The binder covers a stretch of helices and loops on a response regulator receiver protein from Geobacteraceae. The surface is chemically mixed, with acidic, basic and nonpolar side chains lying close together.

Target sequence: MARILLIDDDPQVRTVLKGFLQIGGHRVIEAENGRQGQRRLLDEQVDLVITDIVMPESDGFEVIMSSARKDSSLKIIAITGGSPNLTQQTLLTIAQRMPVSKVLAKPVTCEVLLTAVQDALAATAPQQLL

Starting antibody Fv: VH: QVQLVQSGAEVKKPGSSVKVSCKASGGSFSRSRIHWVRQAPGQGLEWIGRIFPSDGYTNYNQKFKGRATITADKSTSTAYMELSSLRSEDTAVYYCARGDSGFDFSFAYWGQGTLVTVSS VL: QIQLTQSPSSLSASVGDRVTITCSASSSIFGVYWYQQKPGKAPKAWIYYTDLLHSGVPSRFSGSGSGTDYTLTISSLQPEDFATYYCQQLGDTPLTFGGGTKVEIK

This is the structural model for those sequences.
């Protein structure tokens, strides 16, 4: 059981992903944008961050970077579906260079998400640029 | 498709203020982030700060905190940067720039620039 | 704050030359953006995330690097490539740029 901060500006996607994480026995703390997510990190104990990268009113890469700087032991999973101007493949390529445990492509299945969470939480070393 | 059009050049005296406008067209203004970057003559680029037009949230380079004020008007799709207590070192071309699809660090769209000259 | 050092600050080259510009960061970063700027004009986005070319950028341009050291390379310099090139660091505020590299005709 882990406390997971879920950041996604799409309420339907966020509801689905929350449901998947609850099936895995995790406690979910929601945020609808990066700024709200950063506030949650100050107010709550969080074991893992799951964040969408492309959020029209948010800063997904800035969330990843600031979270990693603040707590190098914090686990981060990035999710992306692409954008009008950048393909999903391009965003996945970029995100793999970030201090994240895993990068997932939308749509995300329950099995894929819970496996990624398990793998991220099992790692003992701080996130590293590889 | 996305265009950023800035207000015209200005000549200012030391100690005064300047307010530069940046009108956006194409794409969603309220779902974007507007950055301000300046360039002194013969020098490089320097980030001033940004605004999120959706809620007016701002971040400033600490160098300009207290002197720079960035605002946005969603109804006119226009961002503004005001710099107070002007000095000769503030003589520069001031650009507004916009990231691409929520990426702050990709300045895909730039205004044409506004020359601000500060002279006694 | 992450400081970016570009080298050289300027260079003179002939049409057809291979040109390499470097960008060194004060600490490890996840990549750089490159901009091209011609006199009297705003910068143009040129290369995304180290090595991804912006739409319309000729294939003679390439980027590479990781950690603290990044490069922009022009395989065969053309007349329209004479400009100043800036790198920008990815993912940390305040956002910072390199000092620029001016590429001039010999």
């Amino acid at each position: 059981m882990a406390r997971i901060l879920l950041i996604d500006d799409d309420p339907q996607v966020r509801t689905v992903l929350k449901g998947f994480l609850q099936i895995g026995g995790h406690r979910v703390i929601e945020a609808e944008n990066g700024r709200q997510g950063q506030r949650r990190l100050l107010d709550e104990q969080v074991d893992l961050v799951i964040t969408d990268i492309v959020m029209p009113e948010s800063d997904g890469f800035e969330v990843i970077m600031s979270s990693a700087r603040k707590d190098s032991s914090l686990k981060i999973i990035a999710i992306t579906g692409g954008s009008p101007n950048l393909t999903q493949q391009t965003l996945l390529t970029i995100a793999q260079r970030m201090p994240v445990s895993k990068v997932l492509a939308k749509p995300v299945t329950c099995e894929v998400l819970l496996t990624a969470v398990q793998d991220a939480l099992a790692a003992t070393a701080p996130q590293q640029l590889l | 498709q996305v265009q950023l059009v800035q207000s015209g050049a200005e000549v200012k005296k030391p100690g005064s203020s300047v307010k530069v406008s940046c009108k956006a067209s194409g794409g969603s203004f309220s779902r974007s982030r507007i950055h301000w970057v300046r360039q002194a003559p013969g020098q490089g680029l320097e980030w001033i700060g940004r605004i999120f037009p959706s809620d007016g949230y701002t971040n400033y380079n600490q160098k300009f905190k207290g002197r720079a004020t960035i605002t946005a008007d969603k109804s006119t799709s226009t961002a503004y940067m005001e710099l107070s207590s002007l000095r000769s070192e503030d003589t520069a071309v001031y650009y507004c720039a916009r990231g691409d699809s929520g990426f702050d660090f990709s300045f895909a769209y730039w205004g044409q620039g506004t020359l601000v000259t500060v002279s006694s | 704050q992450i400081q970016l050092t570009q080298s050289p600050s300027s260079l003179s080259a002939s049409v057809g030359d291979r040109v390499t510009i470097t960008c060194s960061a004060s600490s490890s970063i996840f990549g750089v953006y490159w901009y091209q700027q011609k006199p009297g004009k705003a910068p143009k986005a040129w290369i995304y995330y180290t090595d991804l070319l912006h739409s319309g950028v000729p294939s003679r341009f390439s980027g590479s690097g990781s950690g603290t050291d990044y490069t922009l390379t022009i395989s065969s310099l053309q007349p329209e490539d004479f400009a100043t090139y800036y790198c920008q660091q990815l993912g940390d505020t305040p956002l910072t740029f390199g000092g620029g590299t001016k590429v001039e005709i010999k």

All structures and binding effects described here are predicted by computation, and none is measured at the bench. Binder residues carry the label VH or VL and are numbered sequentially along each chain, while unlabelled residues belong to the target. Each mutant is compared with the parent sequence, the best design up to that point.

## VH R33Y with VL F30L/G91L

The mutant VH R33Y with VL F30L/G91L is a poorer predicted binder and is set aside. It removes a positive charge from CDR-H1 and an aromatic ring from CDR-L1, and adds bulk to CDR-L3. Neither it nor the starting design can be placed reliably on the target, so contacts cannot explain the loss.

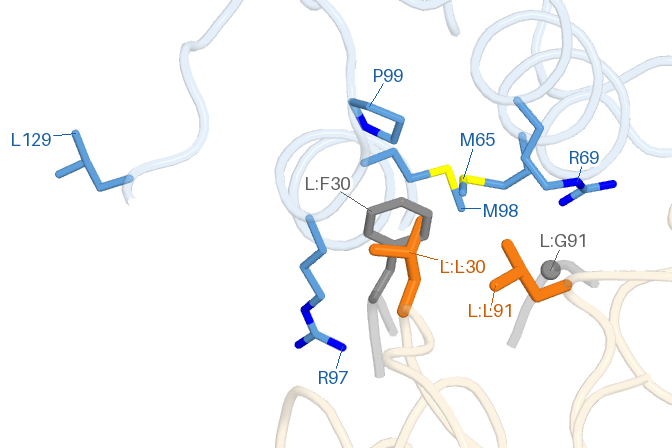
VL F30L/G91L near target M65, R69, M98 and P99, with old side chains in gray, new ones in orange and target residues in blue. In every panel, a dashed line is a polar contact in that particular model; only those that persist from model to model count as bonds in the text.

## VH R50K/D104R with VL T93N

Predicted affinity falls with VH R50K/D104R and VL T93N, and the parent sequence stays. A charge reversal in CDR-H3 accompanies milder substitutions in CDR-H2 and CDR-L3. The binding geometry is uncertain before and after, leaving the cause unknown.

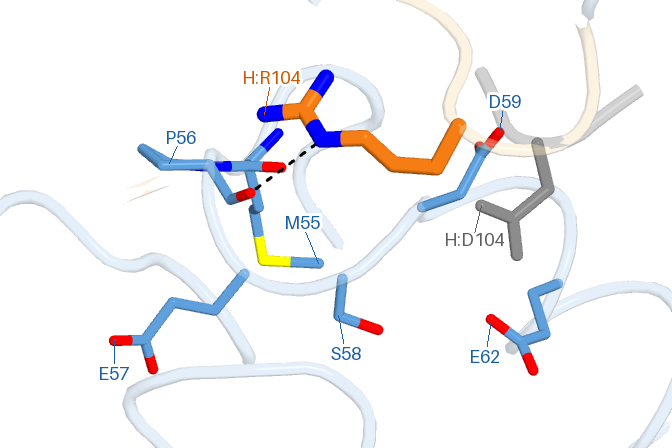
VH D104R beside the target stretch from M55 to D59, and E62.

## VH R50Y with VL Y49I

Combining VH R50Y with VL Y49I gives a predicted loss, so neither is kept. CDR-H2 trades a cation for a phenol ring, and CDR-L2 trades a phenol ring for a branched hydrocarbon. Again there is no dependable complex to interpret.

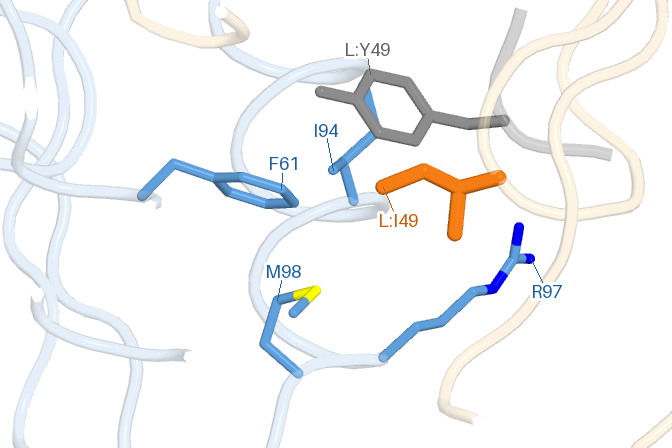
VL Y49I with target F61, I94, R97 and M98.

## VH F52Y/D100E

VH F52Y/D100E is predicted to boost binding and becomes the parent sequence. A well-defined complex now emerges. In CDR-H2, VH Y52 lies against R35 and hydrogen-bonds to D59, while VH E100 in CDR-H3 hydrogen-bonds to N85. The added hydroxyl and the longer acidic side chain plausibly bring these partners within reach, but their contributions cannot be separated.

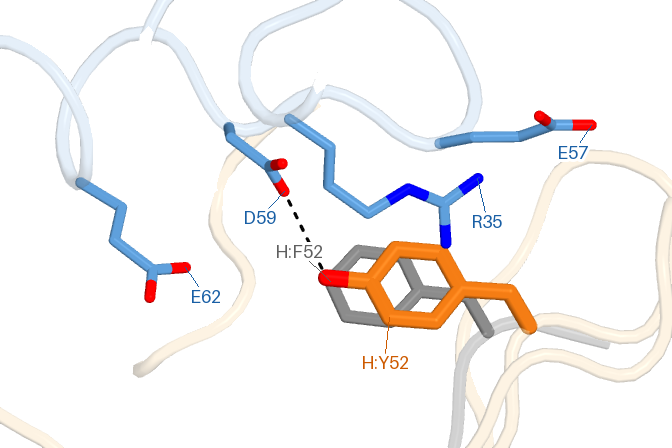
VH F52Y among target R35, E57, D59 and E62.

## VH S54R/Y57D

With VH S54R/Y57D the modelled interaction gets much weaker, and the mutant is dropped. In the parent's CDR-H2, VH S54 grazes E57 and VH Y57 rests against R35. The new charges look complementary to those partners, yet the mutant has no reliable placement. Perhaps an aromatic face suits R35 better, or the incoming arginine lacks room.

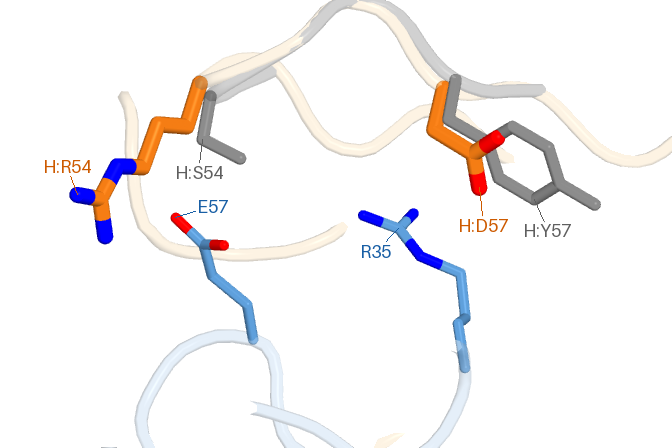
VH S54R/Y57D, superimposed on the parent complex, beside target R35 and E57.

## VH F103L

The single mutation VH F103L brings a predicted gain and is carried forward. Phenylalanine at this CDR-H3 position contacts the nonpolar cluster of F61, L86 and L91. Leucine keeps F61 and L86 but gives up L91, and the hydrogen bond from VH Y52 to D59 also disappears. The contacts do not account for the gain, though a smaller hydrophobic group may fit more comfortably.

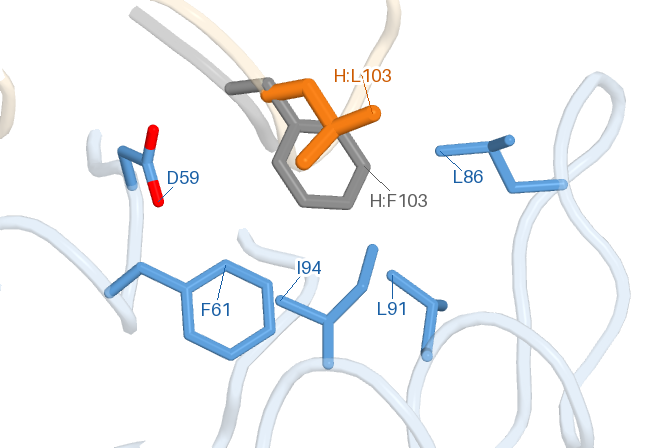
VH F103L with target F61, L86, L91 and I94.

## VH G102H with VL I29Y/D51E

VH G102H with VL I29Y/D51E makes a far poorer predicted binder, and the parent sequence stands. Beforehand, VH G102 in CDR-H3 skims I53, V54, D59 and F61, VL I29 in CDR-L1 just reaches R69, and VL D51 in CDR-L2 forms a salt bridge with R97. Every replacement is larger, so crowding is possible, but the mutant's geometry is too uncertain to locate it.

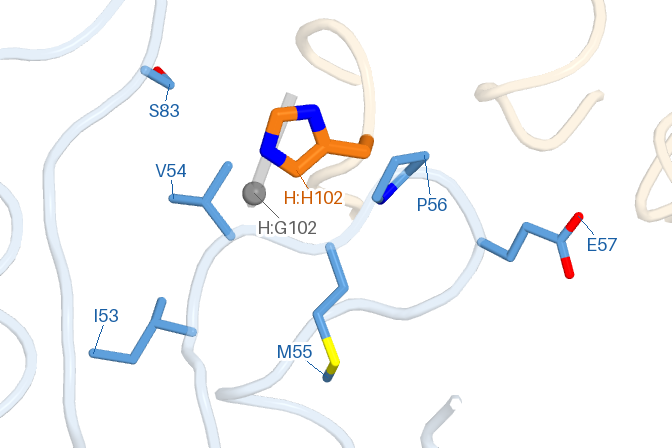
VH G102H, overlaid on the parent complex, near target I53, V54, M55 and P56.

## VH R31K

VH R31K leaves predicted binding about the same and is not adopted. Arginine in CDR-H1 leans on P56, whereas lysine only brushes it. Elsewhere, VL Y49 exchanges packing against F61 for packing against R97. Either long, positively charged side chain appears acceptable here.

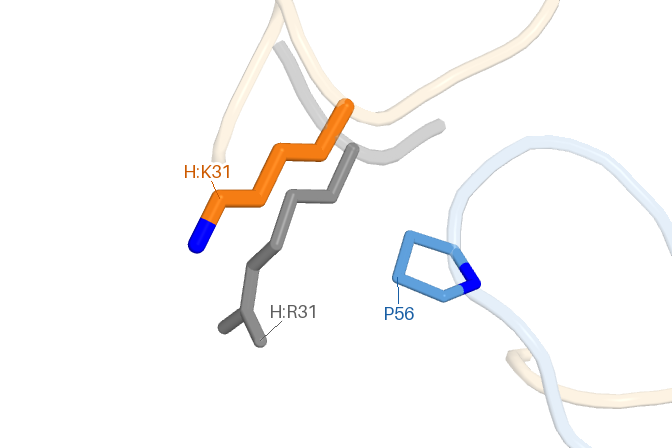
VH R31K next to target P56.

## VL L52D

Predicted affinity falls sharply with VL L52D, which is rejected. The leucine, in CDR-L2, makes a hydrophobic contact with I94, and with aspartate no well-defined complex remains. A carboxylate is costly to strip of water, and isoleucine offers it no polar partner, which probably explains the loss.

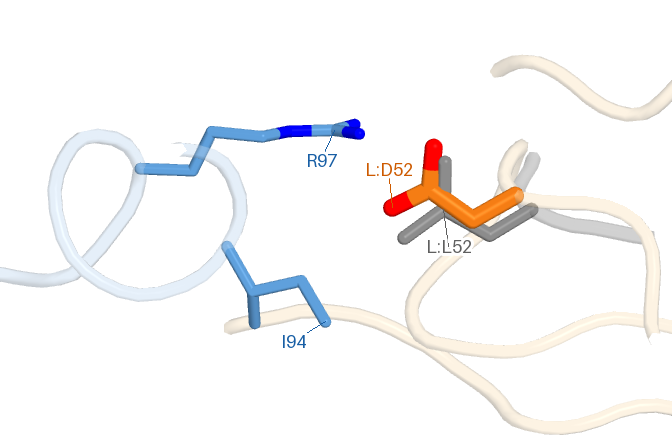
VL L52D beside target I94 and R97.

## VH R33T/R50D/S101R

VH R33T/R50D/S101R produces a large predicted loss and is discarded. In the parent, VH R33 and VH R50 both form salt bridges with E62, and VH R33 also lies along S58 and D59. VH S101 lightly touches V54, S83 and L86. The mutant cannot be placed with confidence. Removing both cations and setting an acid near E62 is a likely cause, although the bulk of VH R101 may contribute.

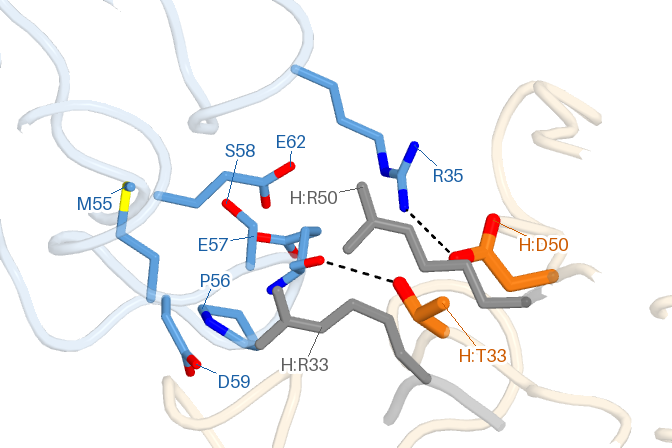
VH R33T/R50D with target E57, S58, D59 and E62.

## VH D104S with VL G91N

VH D104S with VL G91N is predicted to diminish binding greatly, so the parent sequence is retained. VH D104 has a backbone hydrogen bond with D59 but holds its charge near the likewise negative E62. VL G91 sits at the edge of M65. Serine should ease the repulsion, which casts suspicion on the added asparagine side chain, but there is no trustworthy mutant structure to check.

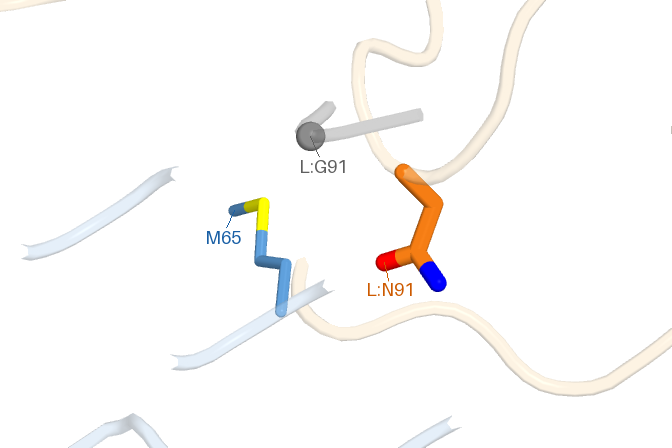
VL G91N next to target M65.

## VH R31F/G102H

The modelled interaction gets weaker with VH R31F/G102H, and the pair is not kept. VH F31 preserves the contact with P56, and VH H102 replaces glycine's glancing contacts with firmer ones against M55 and P56. VH L103 regains L91, but VH E100 loses its hydrogen bond to N85. The added packing may fail to repay that polar loss.

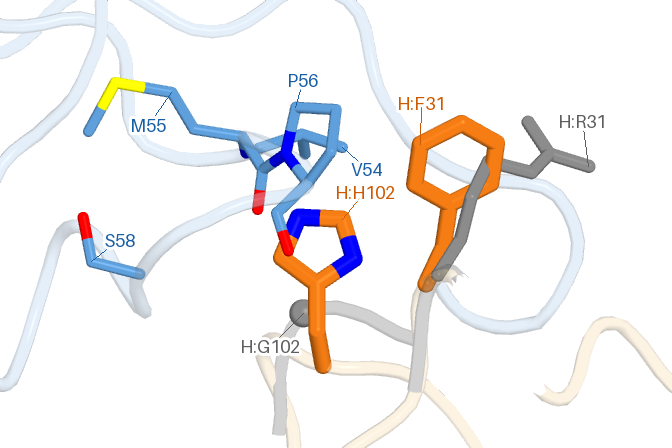
VH R31F/G102H near target V54, M55, P56 and S58, with the parent overlaid on the mutant complex.

## VH G102R with VL Y48R

VH G102R with VL Y48R is a much poorer predicted binder and goes no further. One arginine replaces the glycine close to I53, V54 and F61, and the other replaces a framework tyrosine that rests on I94. The resulting binding mode is uncertain. Both mutations bring charge toward largely nonpolar surfaces, and either could be responsible.

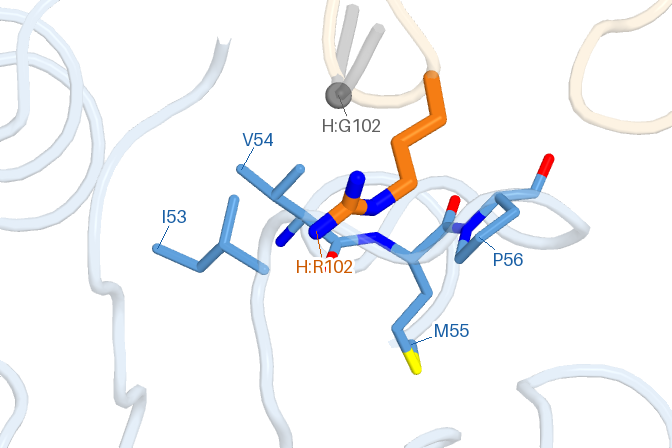
VH G102R, superimposed on the parent complex, beside target I53, V54, M55 and P56.

## VH R31K/G102Y with VL F30Y

Predicted affinity rises with VH R31K/G102Y and VL F30Y, giving a new parent sequence. Where glycine made only faint contact, VH Y102 spreads over V54, M55, P56 and P84. VL Y30 keeps the phenylalanine's contacts with M65 and P99 and adds M98 and L129, as VL Y49 releases M98. VH K31 trades packing at P56 for a backbone-to-backbone hydrogen bond with E57, and VH R33 also bonds to the E57 backbone. Since VH R31K alone is neutral, the tyrosines are plausible contributors, but neither is tested by itself.

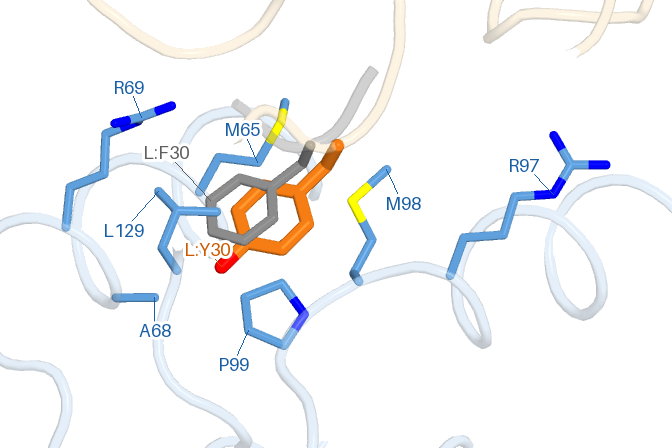
VL F30Y among target M65, M98, P99 and L129.

## VH R33I/Y102G/D104S

VH R33I/Y102G/D104S yields a predicted gain and is adopted. VH I33 still lies against E57 but lacks the arginine's hydrogen bond and its salt bridge to E62. The restored VH G102 gives up the tyrosine's packing and only grazes V54, F61, L86 and L91. VH S104 loses the backbone bond with D59 and sits loosely by D59, F61 and E62.

VH S101 gains a hydrogen bond to the M55 backbone, while VH K31 loses its bond with E57 and VL Y30 leaves L129. These changes, mostly losses, do not readily explain the result. Removing an aspartate from acidic surroundings may help, as may a resettling of CDR-H3.

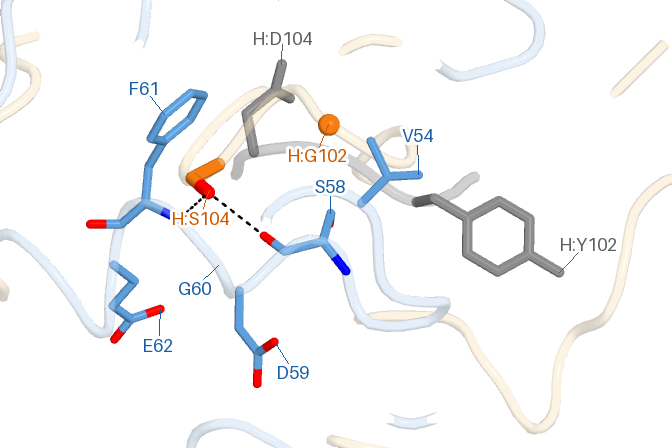
VH Y102G/D104S near target V54, D59, F61 and E62, with the parent overlaid on the mutant complex.

## The resulting design

This last mutant is the best overall and a far better predicted binder than the start. It carries VH R31K/R33I/F52Y/D100E/F103L/D104S and VL F30Y, and its interface is modelled with confidence.

Final sequence: VH: QVQLVQSGAEVKKPGSSVKVSCKASGGSFSKSIIHWVRQAPGQGLEWIGRIYPSDGYTNYNQKFKGRATITADKSTSTAYMELSSLRSEDTAVYYCARGESGLSFSFAYWGQGTLVTVSS VL: QIQLTQSPSSLSASVGDRVTITCSASSSIYGVYWYQQKPGKAPKAWIYYTDLLHSGVPSRFSGSGSGTDYTLTISSLQPEDFATYYCQQLGDTPLTFGGGTKVEIK

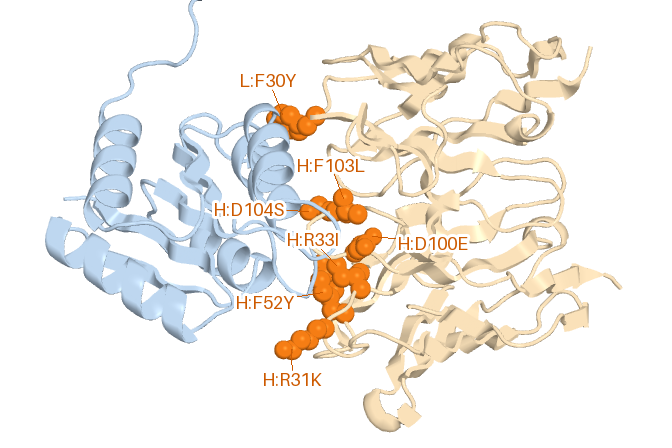
The whole final complex, with the target in pale blue, the binder in pale orange and side chains that differ from the start as orange spheres.

On the polar part of this target, the predictions favor complementary charges and hydrogen bonds backed by aromatic rings. VH R50 pairs with E62 and VH D55 with R35, while VH Y52 and VH Y57 both lie against R35. Hydrogen bonds join VH S54 to E57, VH E100 to N85 and VH S101 to the M55 backbone. VH 31 accepts lysine or arginine beside P56, and VH 33 need not be charged, at least when VH 104 is neutral.

On the nonpolar part, they favor leucines and aromatics: VH L103 at L86, VH F105 and VL L90 at M65, VL Y30 across M65, M98 and P99, VL Y49 at F61 and I94, and VL L52 at I94. Nearby, the acidic VL D51 pairs with R97, and VL G91 makes a backbone hydrogen bond with R69.

The clearest thing to avoid is an acid at VL 52, facing I94. Replacing VH R50, enlarging VL G91, or putting histidine or arginine at VH 102 also accompanies predicted losses, though always alongside other mutations. Both glycine and tyrosine at VH 102 appear in improved designs, so size alone does not seem to decide that position.